Side-chain replacements in a minibinder against a Succinivibrio helix-turn-helix protein

The target was a helix-turn-helix domain-containing protein from Succinivibrio.

Target sequence: MYECSKLADNSKSVCPIARTVELIGGKYKAVILWHLKNETLRYSQLHRKISCATDKMLAQQLRELENDGLITRKVYPVVPPKTEYSLTQEGNLIIPVLEAMREFEEKFSGNKK

Starting binder sequence: SKFDNWSREALENYLDYLDDQMYPILTGEPPPGRPEPYSEAEQAQIYRERRQIRERLAELERQ

Here is the predicted structure of the unmutated complex.
């Protein structure tokens, strides 16, 4: 049982649910992780899949995901060099959670989908 | 401009490459293949070329 409200004021980060929300709660972070499921994509390819995001927001959220250890950036040794993003081993752990979120949304919105 | 004689495919491929440079530009990290970040002049050139290619692609779409 998770008791997020009973901890000291600076300890809300000890709640696993709260920590998970903080980890993926950026505007596009969950969507980025979802598009990297079983894929390796360049920045331009990600932006086309999330076309409503500005370059500034997308770059910022990719950097945050990398800093948090959920994605990795790999330099591909071709000419010209290219950079690709993929899920880390830790990042892959979130995929079943994202699948559950999709299933929840489908049930919550009813059978119209 | 230098893009006037480029095929649509070449324009699209180079635009993808320039779009990929937005990450190092906006984060301040060095681009792949070198140790220093883009200078202000290099950033300006990347923005300029992105604009020129998009304008040329839009012209081709109207034909």

All the structures and binding effects described here were computed, and none was measured.

Trial 1. Pro32Leu+Arg50His was predicted to be very damaging relative to the starting binder, which served as the reference until bettered. The binder's loop residue Pro32 had rested against target Val75 and Pro81, while Arg50, in its second helix, formed a salt bridge with target Asp55. The variant had no reliable bound arrangement. A shorter, mostly neutral histidine probably could not keep that bridge, but the two replacements were not tested apart.

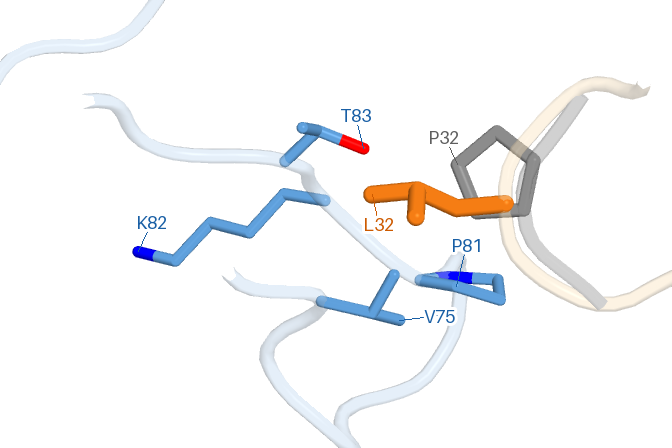
Pro32Leu overlaid on the earlier pose, with the old side chain gray, the new one orange, and target Val75, Pro81, Lys82 and Thr83 blue. Dashes in these pictures mark polar contacts in a single prediction; the discussion ignores those that don't recur across predictions.

Trial 2. Asp20Pro, in the binder's first helix, was expected to hurt badly. Asp20 had made a salt bridge with target Arg42 and hydrogen bonds with the side chain and backbone of target Ser44. Proline offers neither interaction and tends to disrupt helices, which may be why the variant could not be placed with confidence.

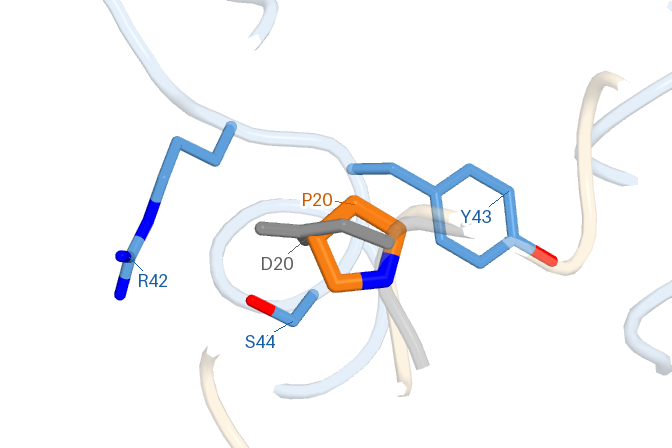
Asp20Pro superimposed on the earlier pose, beside target Arg42, Tyr43 and Ser44.

Trial 3. For Asp19Asn+Glu29Arg, the prediction was severe damage. Binder Asp19, in the first helix, had only grazed target Tyr43 and Ser44, whereas Glu29, in the loop, formed salt bridges with target Arg63 and Arg73. No convincing complex emerged. Repulsion among the arginines was a plausible cause, though Asn19 may have contributed.

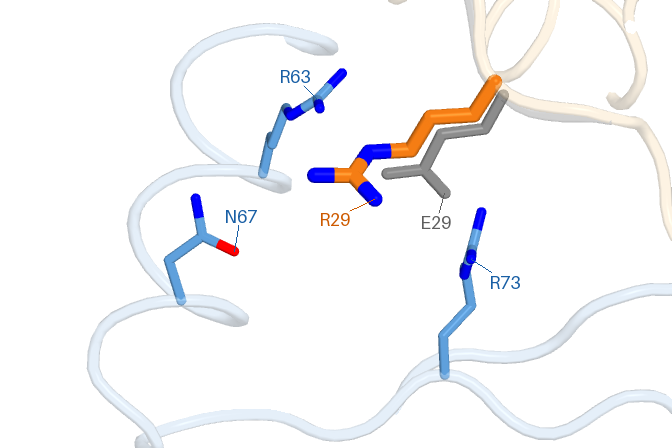
Glu29Arg laid onto the earlier pose, with target Arg63, Asn67 and Arg73.

Trial 4. Asp20Tyr was predicted to be highly damaging, and left the binder's placement uncertain. A bulky, neutral ring was presumably a poor substitute for the small carboxylate that had engaged both Arg42 and Ser44 on the target.

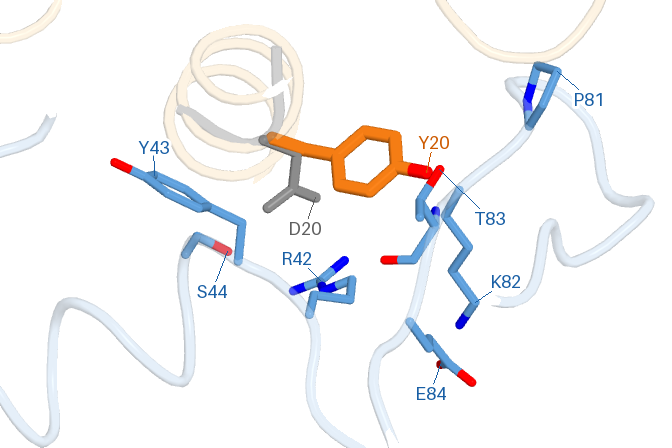
Asp20Tyr on the earlier pose, near target Arg42, Tyr43, Ser44 and Thr83.

Trial 5. Tyr23Arg was expected to hurt greatly. From the binder's first helix, Tyr23 had nestled among target Ala59, Leu62, Arg63, Arg73 and Tyr85 and hydrogen-bonded to Glu66. With arginine there was no dependable pose, perhaps because it gave up the ring's packing and brought positive charge toward two target arginines.

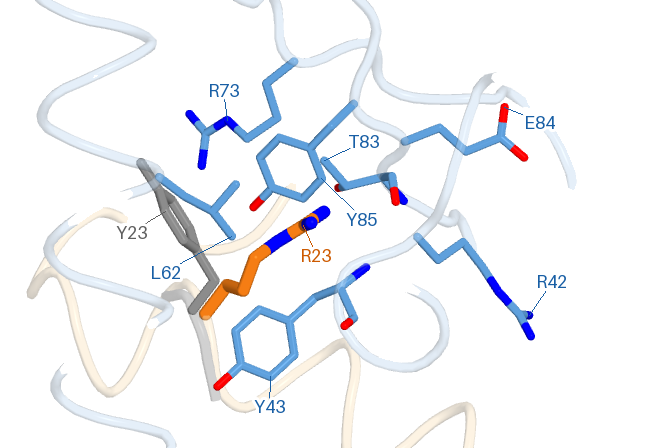
Tyr23Arg overlaid on the earlier pose, among target Tyr43, Leu62, Arg73 and Tyr85.

Trial 6. Asp20Phe+Glu29Lys was predicted to be severely damaging, and the modelled complex became unreliable. The binder gave up the acid paired with target Arg42 and reversed the charge facing target Arg63 and Arg73. Either replacement, or both, could have been responsible.

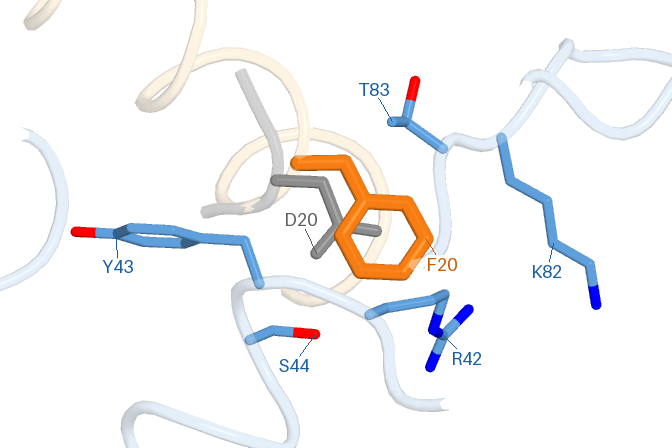
Asp20Phe set on the earlier pose, next to target Arg42, Ser44 and Thr83.

Trial 7. Leu26His+Pro32Ala was expected to help greatly, and the pair entered the reference. In the binder's first helix, Leu26 had leaned on target Asp55 and Ala59; His26 lay against Asp55 and Lys56. Binder Ala32 kept proline's contacts with target Val75 and Pro81. Elsewhere, binder Thr27 gained contact with target Ala59, and binder Asp16 lost its salt bridge to target Arg42. A polar histidine may have suited its charged neighbours better, or alanine may have relaxed the loop, but the credit belonged to the pair.

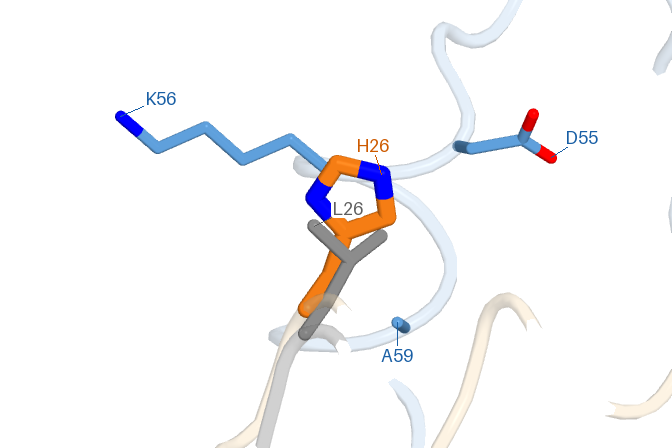
Leu26His with target Asp55, Lys56 and Ala59.

Trial 8. Against this new reference, Tyr23Glu was predicted to be damaging. The glutamate formed a salt bridge with target Arg73, hydrogen-bonded to Tyr85 and touched Tyr43, but gave up tyrosine's broad packing and its bond to target Glu66. Binder Asp19, Met22 and Thr27 also lost packing against target Ser44, Tyr43 and Arg63, respectively. New polar contacts apparently could not make up for the ring.

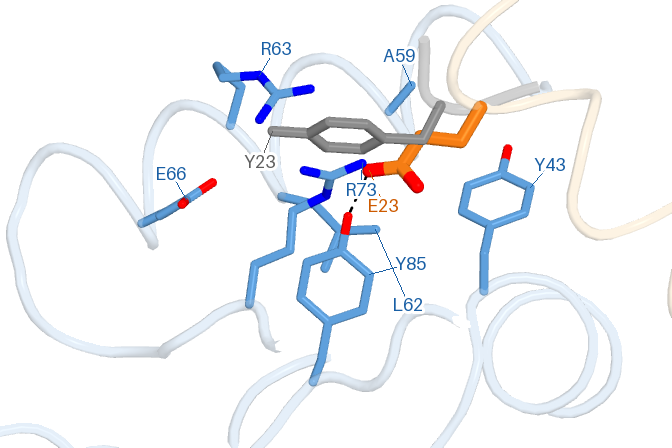
Tyr23Glu amid target Tyr43, Leu62, Arg63, Glu66, Arg73 and Tyr85.

Trial 9. Glu29Ala was predicted to be tolerated, with essentially no change, and the reference kept Glu29. Alanine lost the salt bridges to target Arg63 and Arg73 and found no lasting contact of its own. Those bridges therefore seemed dispensable: if this position mattered in trials 3 and 6, the added positive side chain was the likelier reason.

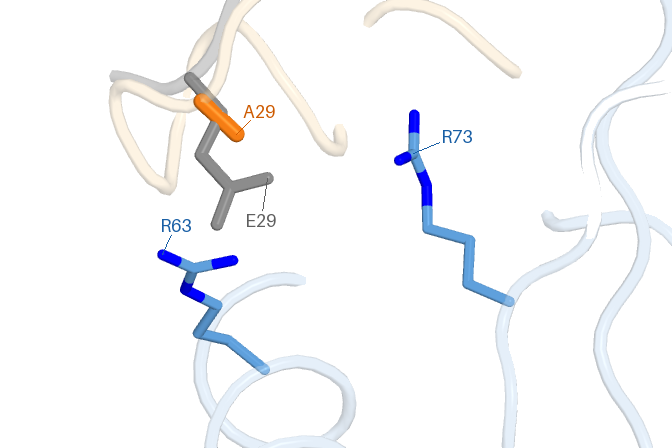
Glu29Ala opposite target Arg63 and Arg73.

Trial 10. Asp20Lys was expected to hurt severely, and gave no trustworthy bound structure. Lysine put a long, positive side chain where a short acid had paired with target Arg42, probably turning attraction into repulsion.

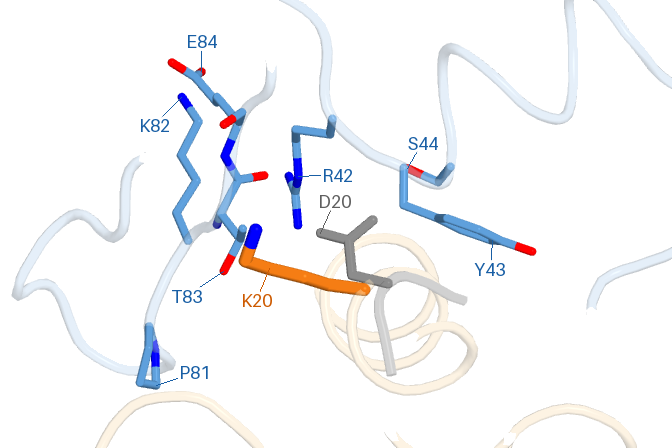
Asp20Lys superimposed on the earlier pose, near target Arg42, Ser44, Lys82 and Thr83.

Trial 11. Tyr17Leu, in the binder's first helix, was predicted to be damaging. Leucine kept tyrosine's contact with target Pro80 and added Lys82. Meanwhile, binder Asp20 lost its packing against target Arg42 and its hydrogen bonds to Ser44, bonding instead to the Thr83 backbone. Binder Asp16 gained a hydrogen bond to target Ser44, and binder Asp19 met target Tyr43. An aromatic ring may have fitted the proline better, but these mixed changes gave no clear explanation.

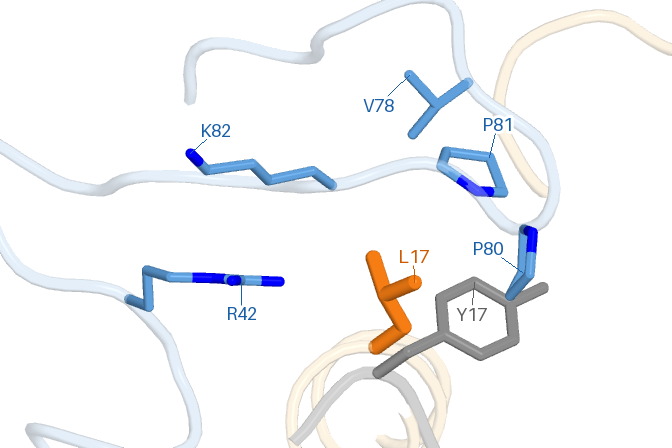
Tyr17Leu beside target Pro80, Pro81 and Lys82.

Trial 12. Pro24Tyr was predicted to be advantageous and was carried forward. Pro24, in the binder's first helix, had made no consistent target contact, whereas tyrosine hydrogen-bonded to target Arg73. Binder Tyr17 also reached target Pro81. Binder Asp16 switched its salt bridge from target Arg48 to Arg42 and bonded to Ser44, while binder Asp20 lost its Arg42 packing and its bond to the Ser44 backbone. The new link to Arg73 plausibly contributed, although the accompanying shifts may have mattered too.

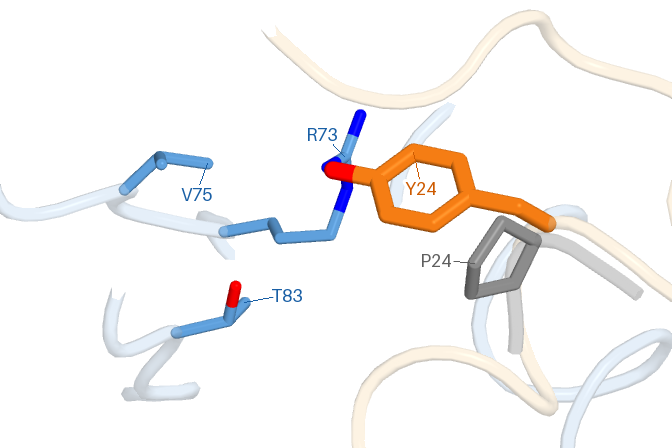
Pro24Tyr with target Arg73, Val75 and Thr83.

Trial 13. Tyr24Trp was expected to hurt a great deal. Tryptophan lay against target Arg73 and Val75 but lacked the hydrogen bond, and binder Asp16 lost its salt bridge to target Arg42. Aromatic packing alone seemed insufficient here; tyrosine's hydroxyl or its smaller ring probably mattered.

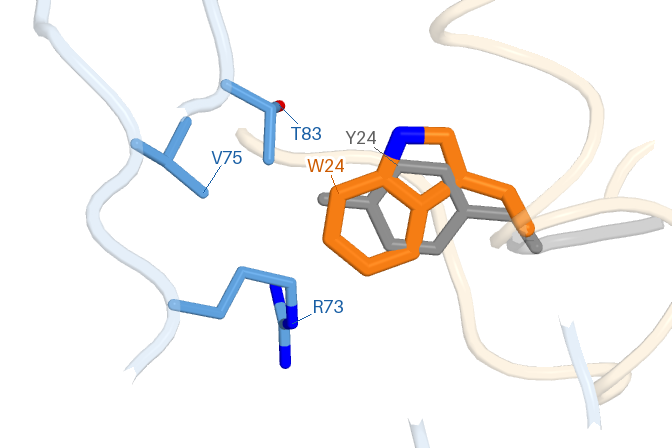
Tyr24Trp alongside target Arg73, Val75 and Thr83.

Trial 14. Asp16Ala was expected to help, and it joined the reference. In the binder's first helix, Asp16 had held a salt bridge to target Arg42 and a hydrogen bond to Ser44; alanine merely brushed both. The contacts did not explain the gain. Alanine's preference for helices, or less crowding of negative charge near binder Asp19 and Asp20, might have played a part.

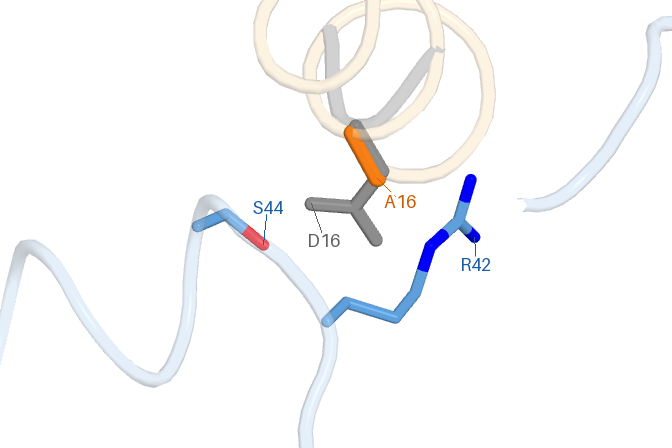
Asp16Ala next to target Arg42 and Ser44.

Trial 15. Asp20Tyr, now made in the updated reference, was predicted to be very damaging. Here binder Asp20 had bridged to target Arg42, rested against Thr83 and hydrogen-bonded to that threonine's backbone. Tyrosine left no credible docking, suggesting that the need for a small acid persisted even though its partners had shifted.

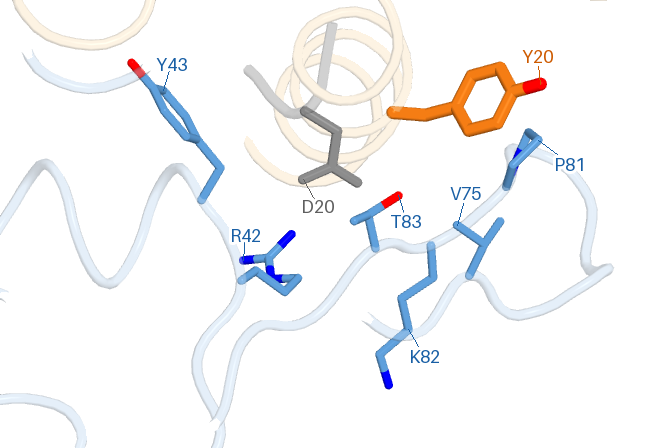
Asp20Tyr among target Arg42, Tyr43, Pro81 and Thr83.

Trial 16. With Arg50Tyr, binding was expected to be badly hurt. Tyrosine had no positive charge to sustain the second helix's salt bridge to target Asp55, and the binder's position became uncertain. This single replacement supported the idea that losing Arg50 had also mattered in trial 1.

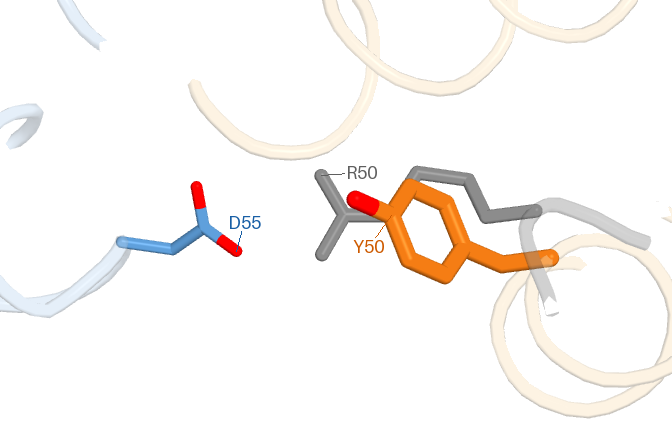
Arg50Tyr and target Asp55.

Trial 17. Tyr24Lys was predicted to be highly damaging, with no well-defined complex. A charged lysine cannot accept a hydrogen bond from target Arg73 as tyrosine can, and it probably repelled that residue instead.

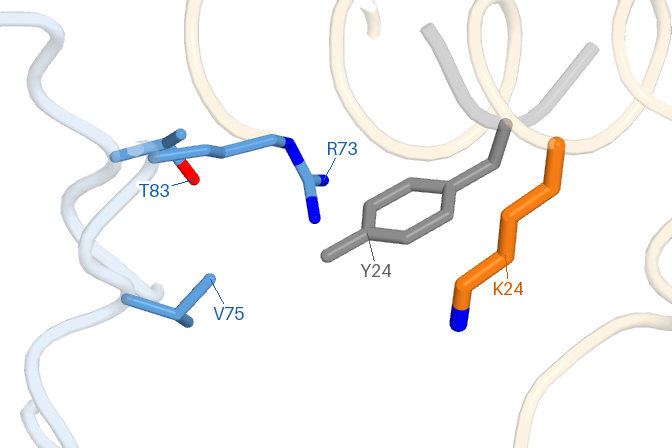
Tyr24Lys near target Arg73, Val75 and Thr83.

Trial 18. Asp20Phe was expected to hurt severely, and the variant could not be positioned reliably. Phenylalanine had no polar group to offer target Arg42 or the Thr83 backbone. In this reference, it did the damage without the Glu29Lys that accompanied it in trial 6.

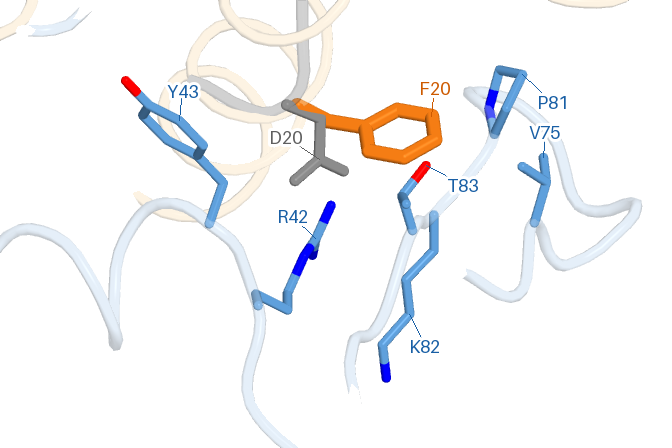
Asp20Phe laid onto the earlier pose, with target Arg42, Tyr43, Pro81 and Thr83.

The best design carried Asp16Ala+Pro24Tyr+Leu26His+Pro32Ala. Its interface was modelled with confidence, and it was predicted to bind far better than the starting design.

Final binder sequence: SKFDNWSREALENYLAYLDDQMYYIHTGEPPAGRPEPYSEAEQAQIYRERRQIRERLAELERQ

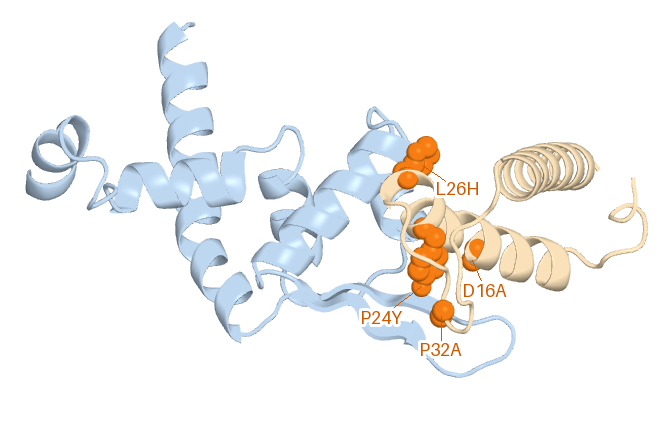
The whole final complex, with the target pale blue, the binder pale orange, and side chains that differ from the start as orange spheres.

The predictions favored a binder whose first helix carried most of the interface. They called for a small acid at binder position 20, facing target Arg42 and Thr83, and for tyrosine at three positions: 17, against target Pro80 and Pro81; 23, packed among target Leu62, Arg63 and Arg73 and bonded to Glu66; and 24, bonded to target Arg73. From the second helix, they favored Arg50 paired with target Asp55.

Alanine was preferred to aspartate at binder position 16, and His26 and Ala32 were favored as a pair. Binder Glu29 could give way to alanine despite its salt bridges, while Met22 and Thr27 touched the target but were never varied. The predictions argued against proline, aromatic rings or lysine at position 20, leucine at 17, charged residues at 23, tryptophan or lysine at 24, and giving up Arg50. Positive charge at 29 also looked unfavorable, though it was tried only alongside other replacements.